The target is the preprotein translocase subunit TatC from Alphaproteobacteria.

Target sequence: MKAERIDEASLRQLVESFYASVRADDRLGPIFNDAVDDWPAHIDRLVDFWSSVMLSSGRYKGQPVPVHMAHRDRITPDLFDHWLNLWSQTTDAVMVPAAAAALQDKAQRIAESLQLALFFRLGAPPVAGA

Starting nanobody, numbered sequentially along its chain: QVQLQESGGGLVQSGGSLRLSCAASRNLYNLLIAGWYRQAPGNQRELVASITSGGRTEYVDSVKGRFTISRDIAENTVYLQMNSLNPEDTAVYYCKGAWWNNDGHDFYWGKGTQVTVSS

The two are predicted to dock like this:
Amino acid sequence: MKAERIDEASLRQLVESFYASVRADDRLGPIFNDAVDDWPAHIDRLVDFWSSVMLSSGRYKGQPVPVHMAHRDRITPDLFDHWLNLWSQTTDAVMVPAAAAALQDKAQRIAESLQLALFFRLGAPPVAGA
Amino acid sequence: QVQLQESGGGLVQSGGSLRLSCAASRNLYNLLIAGWYRQAPGNQRELVASITSGGRTEYVDSVKGRFTISRDIAENTVYLQMNSLNPEDTAVYYCKGAWWNNDGHDFYWGKGTQVTVSS
């Protein structure tokens, strides 16, 4: 059954479903499973992050850019695209269309910001959506 | 809001050096990328050098080997060391930075500092 609105419960369901897919994914799974020691705690932090982004809860106290920089040798632009595709599939499955679109838009913006920090080069095309 | 303030510009002889500073009103820890741009009279503003949060640097060909971008996280300052200056480097130099904001990023510009290289 799809969630009718974005709230703490539906975000937890989304995050749990999404990262189950990430962990099983041939490309993303090895990276995340190597990097994450305690999946329940990691899921809690991710729910805190998405709650802060979507609901302004203020619970996320981490710094996502330094975390991603620690793994920059394994992260590529096409891997971000793959991550976003999985996010879109999961949000479409878990949320009604308006909620899924809002979550997809937000993930796109976050991904663009992270890619700016990881991959910006003078000779490359500008990141879209600036 | 982030405020950027450049300093260190001035008049210098050809072959000389200057160091530009860009003091930020916000902690550099959440900085995604900073860059130095320049604009000579009659030209468009152009990117000169950039530095990412991880320290990766990029330069336009005309300044490679002469200019070095760096940052000091403790001082919340981005630098441009300019060596072997020539008159073609004469321009107003602008600092630009992008900071993480909860769910994305915003760009900010400094007001600029004049660099004049005499022959």

Every structure and every binding outcome described here is a computational prediction, not a measurement.

## Positions 32 and 107

Q: The starting nanobody is our first reference. Its Leu32 rests against the target's Val65 and Ser113, and its Phe107 against Leu116. What happens with phenylalanine in place of Leu32 and tyrosine in place of Phe107?

A: The pair is predicted to diminish binding greatly. No reliable complex emerges. Either larger side chain might crowd the interface.

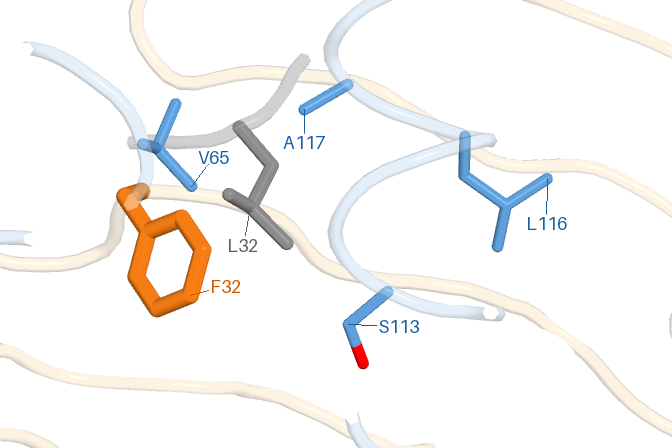
Phenylalanine in place of Leu32 near target Val65 and Ser113, with the old side chain gray, the new one orange and target residues blue. These views use one predicted model apiece and draw its polar contacts as dashes; the description keeps to bonds found in a majority of the models.

## Positions 102 and 104

Q: The binder's Asn102 grazes target Ser52 and Val53, while the backbone of Gly104 hydrogen-bonds to target Ser113. What about leucine in place of Asn102 and glutamate in place of Gly104?

A: Together they are predicted to diminish binding. The binder's placement becomes uncertain, so contacts cannot tell us which replacement matters.

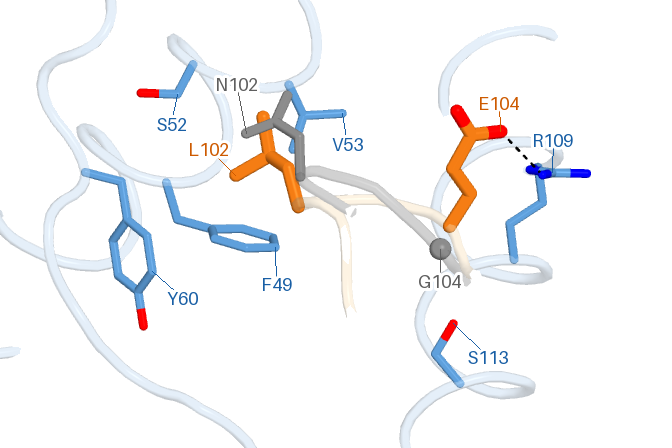
Leucine at 102 and glutamate at 104, with target Ser52, Val53 and Ser113.

## Position 52

Q: Thr52, in the binder's CDR2 loop, lies against target Ala117. What does asparagine in its place do?

A: It is predicted to boost binding greatly, and this design becomes the reference. Asn52 keeps the Ala117 contact, hydrogen-bonds to that residue's backbone and reaches target Phe120. Its longer amide side chain probably finds a partner that threonine cannot. Elsewhere, the binder's Lys96 gains contact with target Leu122, and its Tyr29 loses a hydrogen bond to target Gln63.

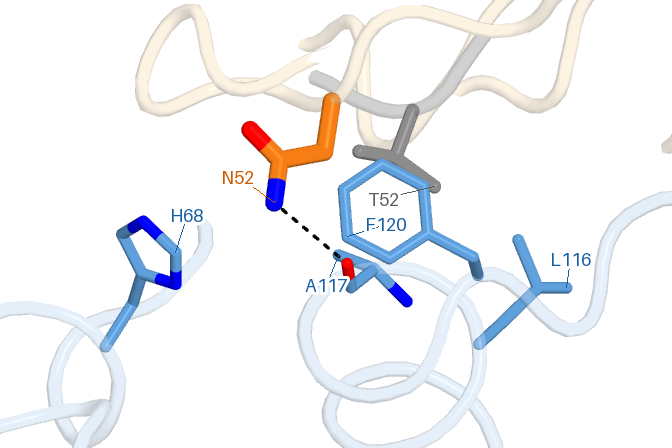
Asparagine in place of Thr52, with target Ala117 and Phe120.

## Positions 96 and 105

Q: In CDR3, Lys96 touches target Leu122 and hydrogen-bonds to its backbone. His105 hydrogen-bonds to target Ser113 through both side chain and backbone, and leans on Leu116. How does a design fare with tryptophan in place of Lys96 and asparagine in place of His105?

A: The prediction is greatly diminished binding. No dependable arrangement is found. Both replacements disturb hydrogen-bonding positions, so either could be responsible.

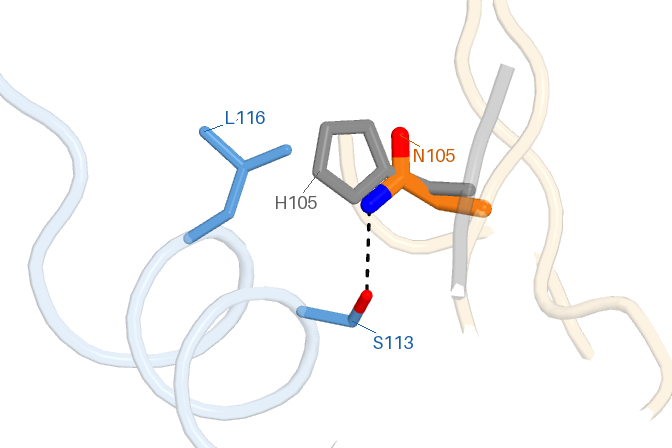
Asparagine in place of His105, with target Ser113 and Leu116.

## Position 104

Q: The binder's Gly104 now only brushes target Arg109 and Ser113. What follows from alanine in its place?

A: Predicted binding stays about the same, and we keep the reference. Alanine settles against Arg109. There seems to be room for a methyl group, but little reward for it.

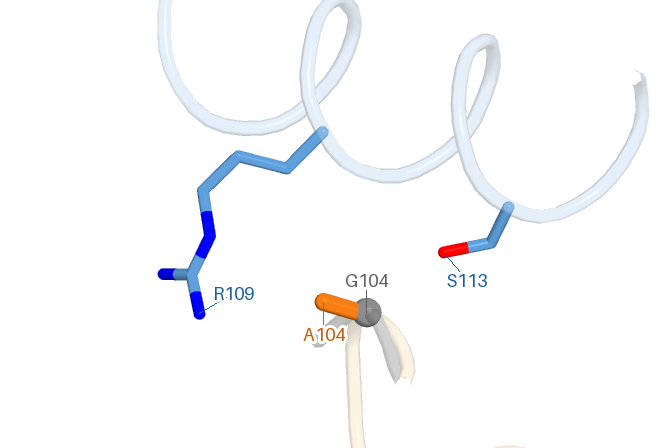
Alanine in place of Gly104, with target Arg109 and Ser113.

## Position 33

Q: Ile33, in CDR1, nestles among the target's Leu116, Phe120 and Leu122. What would you expect from alanine in its place?

A: This replacement is predicted to diminish binding sharply. Alanine makes only faint contact with Leu116, and the binder's Arg56 no longer rests against target Arg72. The short side chain probably leaves a hydrophobic patch unfilled.

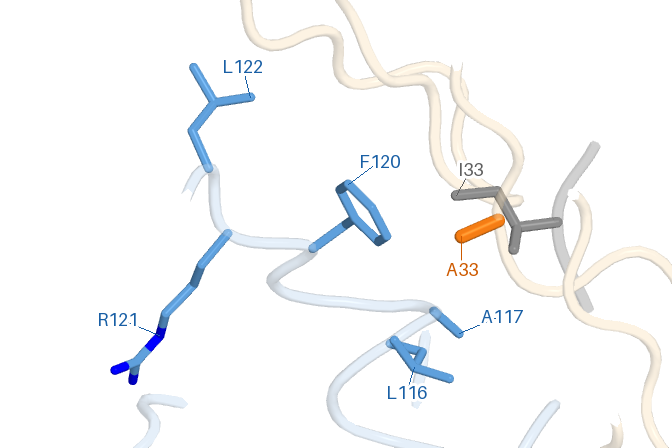
Alanine in place of Ile33, with target Leu116, Phe120 and Leu122.

## Position 32

Q: The binder's Leu32 meets target Val65 and Ser113. What about its isomer, isoleucine, in its place?

A: Isoleucine is predicted to diminish binding. The binder shifts, and Ile32 meets target Leu116 and Ala117 instead. Binder residues Ile33 and Tyr37 lose contact with target Leu122, while Leu47 and Glu58 gain it. Branching nearer the backbone may fit this spot less well.

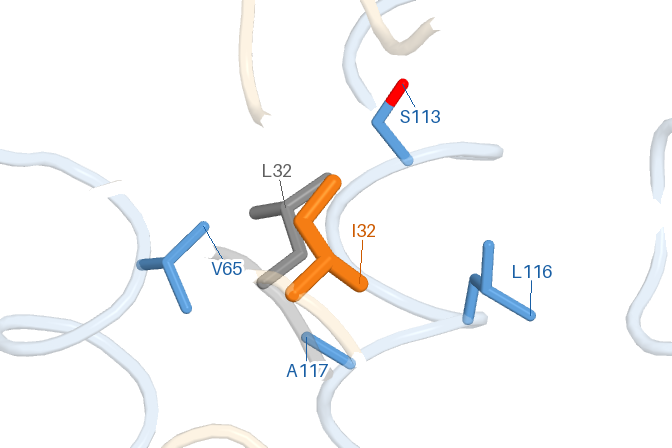
Isoleucine in place of Leu32, with target Val65, Ser113, Leu116 and Ala117.

## Positions 35 and 96

Q: The binder's Gly35 skims target Leu122, the residue that Lys96 holds. What comes of arginine in place of Gly35 and serine in place of Lys96?

A: Binding is predicted to diminish greatly. The binder moves, Arg35 just grazes target Leu116, and Ser96 finds no lasting partner. Its Ile33 and Tyr37 also let go of Leu122. Arginine's bulk, serine's short reach or both may undo this grip.

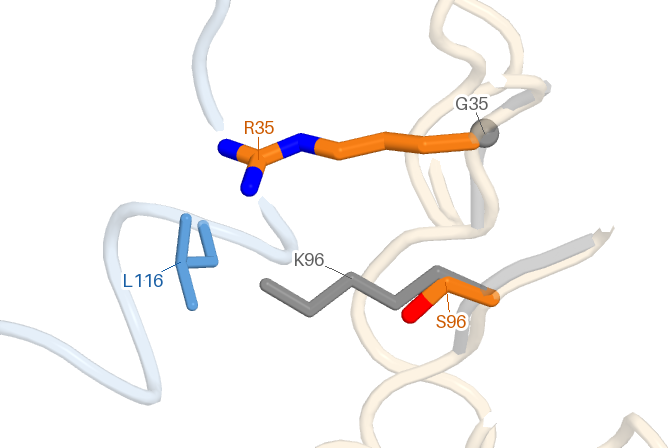
Arginine at 35 and serine at 96 near target Leu116, with the old binder laid onto the new pose.

## Position 30

Q: Asn30, in CDR1, has no consistent contact with the target. What does aspartate in its place do?

A: It is predicted to leave binding essentially unchanged, so the reference stands. Asp30 lightly touches target Gln63, and the binder's Gly104 regains its backbone hydrogen bond to Ser113. Position 30 is probably too peripheral for the charge to matter.

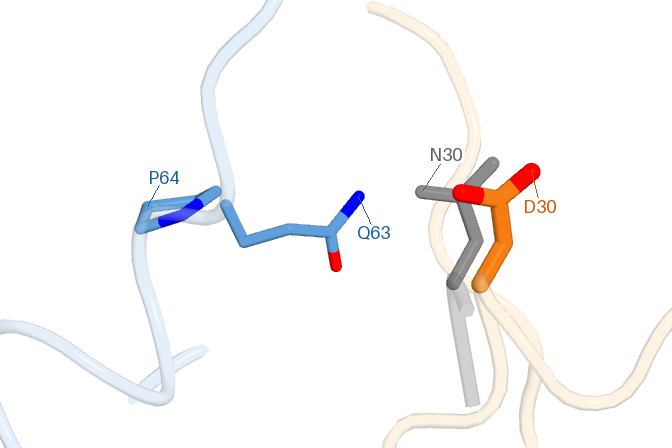
Aspartate in place of Asn30, with target Gln63 and Pro64.

## Positions 98 and 104

Q: In CDR3, Ala98 grazes target Leu116, and Gly104 brushes Arg109 and Ser113. What about threonine in place of Ala98 and proline in place of Gly104?

A: This design is predicted to diminish binding greatly. Its position on the target is unresolved. Proline may distort the loop, or threonine may crowd Leu116.

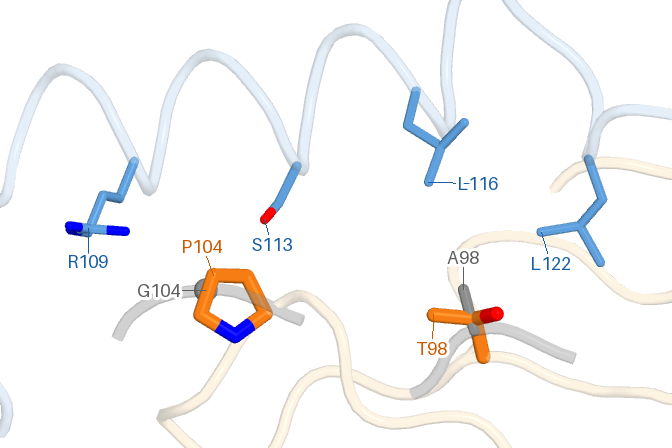
Threonine at 98 and proline at 104, with target Arg109, Ser113 and Leu116.

## Position 34

Q: The binder's Ala34 makes only light contact with target Leu122. What happens with aspartate in its place?

A: Greatly diminished binding is predicted. No trustworthy complex forms. A charge is probably costly so near a hydrophobic patch, though it could also disturb the nanobody's own fold.

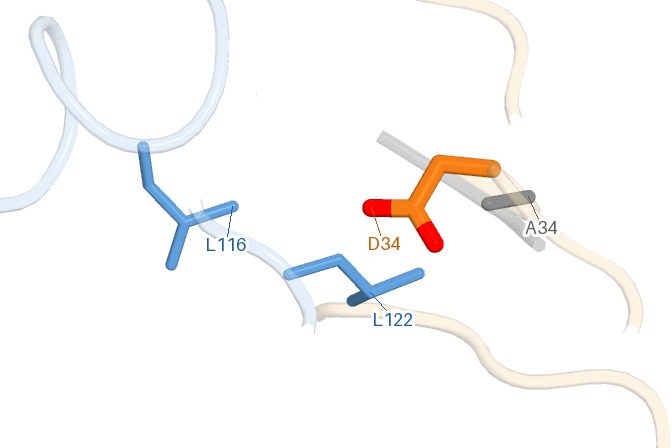
Aspartate in place of Ala34 near target Leu116 and Leu122, with the variant laid onto the earlier design's pose.

## Positions 30 and 54

Q: Neither Asn30 nor Gly54 of the binder touches the target steadily. What of serine in place of Asn30 and alanine in place of Gly54?

A: The combination is predicted to diminish binding. Ser30 stays clear, while Ala54 meets target Met69 and Leu118 and hydrogen-bonds through its backbone to Arg72 and Ala117. However, the binder's Ile33 and Asn52 both lose target Phe120, which may outweigh those gains.

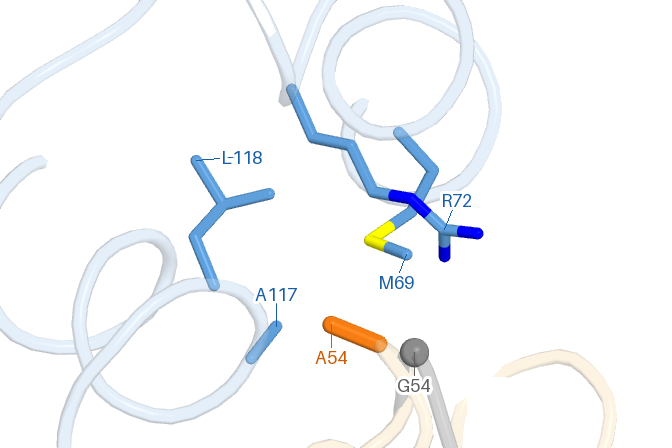
Alanine in place of Gly54 near target Met69, Arg72, Ala117 and Leu118, with the old binder laid onto the new pose.

## Position 101

Q: Asn101, in CDR3, has no regular partner on the target. What does serine in its place do?

A: Predicted binding hardly moves, and the reference remains. Serine has no partner either, so the exchange probably goes unnoticed at the interface.

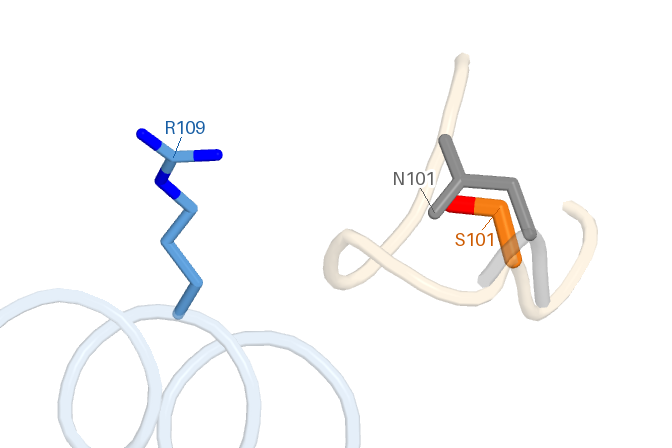
Serine in place of Asn101, with target Arg109.

## Position 105

Q: The binder's His105 hydrogen-bonds to target Ser113 and lies against Leu116. How does leucine in its place fare?

A: Leucine is predicted to diminish binding greatly. The complex can no longer be modelled with confidence. Leucine lacks a hydrogen-bonding side chain, and since the earlier design with asparagine here also fared poorly, histidine's shape may matter too.

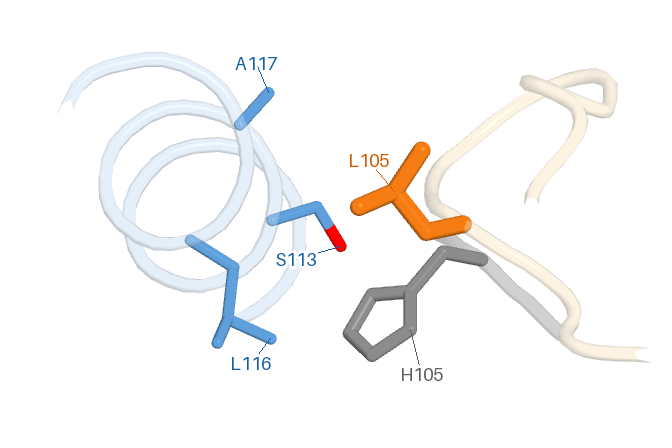
Leucine in place of His105, with target Ser113, Leu116 and Ala117.

## Position 33 again

Q: The binder's Ile33 contacts target Leu116, Phe120 and Leu122. What about arginine in its place?

A: We get a prediction of sharply diminished binding. Arg33 touches Phe120 and hydrogen-bonds to the backbone of target Leu116 and Phe119, but the binder shifts, and its Tyr37 and Lys96 lose interactions with Leu122. Together with the alanine result, this suggests that the site needs nonpolar bulk.

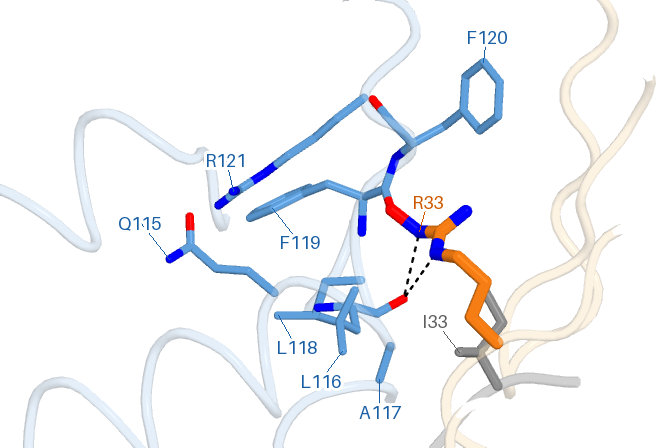
Arginine in place of Ile33, with target Leu116, Phe119 and Phe120.

## Positions 58 and 107

Q: The binder's Glu58 rests against target Phe120, and its Phe107 against Leu116 and Leu122. What follows from aspartate in place of Glu58 and tyrosine in place of Phe107?

A: These replacements are predicted to diminish binding. Asp58 trades Phe120 for contact with Leu122 and a hydrogen bond to its backbone. Tyr107 keeps only Leu116, and the binder's Tyr37 loses Leu122. Poorer coverage of the hydrophobic patch may be the cause.

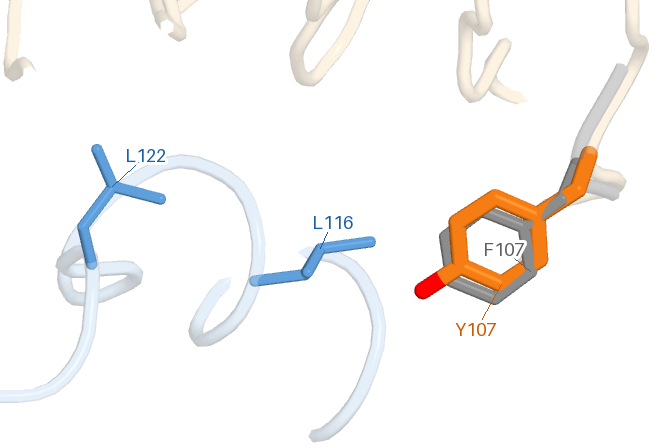
Tyrosine in place of Phe107, with target Leu116 and Leu122.

## Positions 56 and 102

Q: The binder's Arg56 lies against target Phe120 and the likewise positive Arg72, while Asn102 skims Val53. What happens with glutamate in place of Arg56 and glycine in place of Asn102?

A: The pair is predicted to boost binding, and this design becomes the reference. Glu56 keeps both contacts and forms a salt bridge with Arg72, while Gly102 just brushes target Phe49 and Val53. Turning repulsion into attraction is a plausible reason, though neither replacement is tested alone.

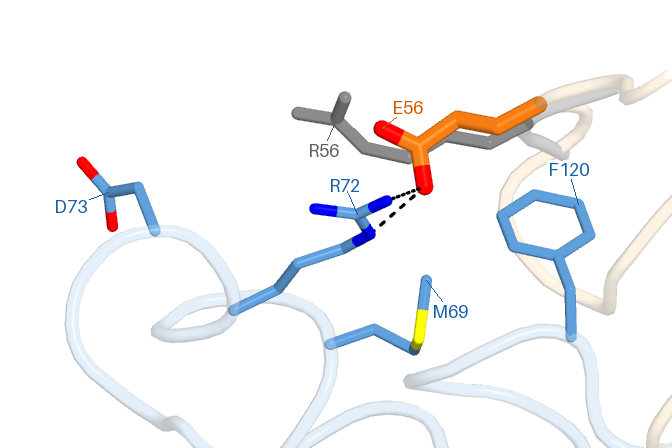
Glutamate in place of Arg56, with target Arg72 and Phe120.

## Positions 32 and 50

Q: The binder's Leu32 now meets target Val65, Ser113 and Ala117, and its Ser50 grazes Phe120 and Leu122. What about tyrosine in place of Leu32 and lysine in place of Ser50?

A: Binding is predicted to diminish greatly. Tyr32 keeps leucine's partners and Lys50 lies against Phe120, while the binder's Trp100 loses target Ser113. These modest contact changes do not explain so large a drop.

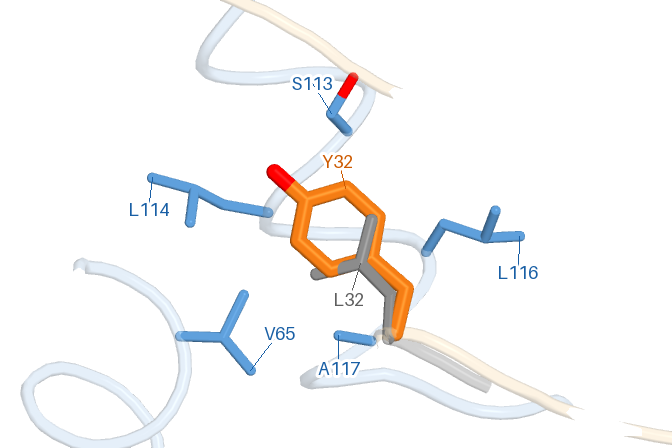
Tyrosine in place of Leu32, with target Val65, Ser113 and Ala117.

## What the target wants

The best design has asparagine in place of Thr52, glutamate in place of Arg56 and glycine in place of Asn102. It is predicted to bind far better than the starting nanobody.

Final sequence: QVQLQESGGGLVQSGGSLRLSCAASRNLYNLLIAGWYRQAPGNQRELVASINSGGETEYVDSVKGRFTISRDIAENTVYLQMNSLNPEDTAVYYCKGAWWNGDGHDFYWGKGTQVTVSS

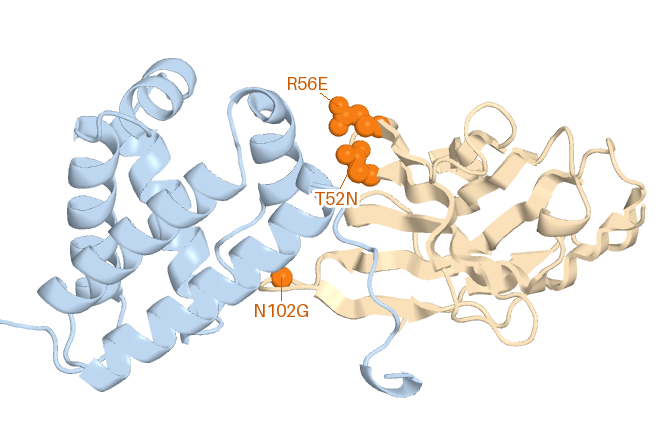
The whole final complex, with the target pale blue, the binder pale orange and the side chains that differ from the start as orange spheres.

The predictions favor nonpolar cover for the target's Leu116, Phe120 and Leu122, supplied by the binder's Ile33 and Phe107, with Leu32 nearby against Val65. They also favor well-placed hydrogen bonds: Asn52 to the backbone of target Ala117, His105 to target Ser113, and Tyr37 and Lys96 to the backbone of target Leu122. An acidic residue at binder position 56 appears to suit target Arg72. The binder's Trp100, against target Phe49, Pro64 and Ile110, and its Asp103, paired with target Lys106, also contribute contacts, though neither is varied.

Binder positions 30, 101 and 104 tolerate the small single replacements tried, without predicted gain. The predictions argue against shrinking Ile33, putting charge at 33 or 34, reshaping Leu32 or giving up His105, and new contacts do not appear to repay a loosened hold on target Phe120 and Leu122.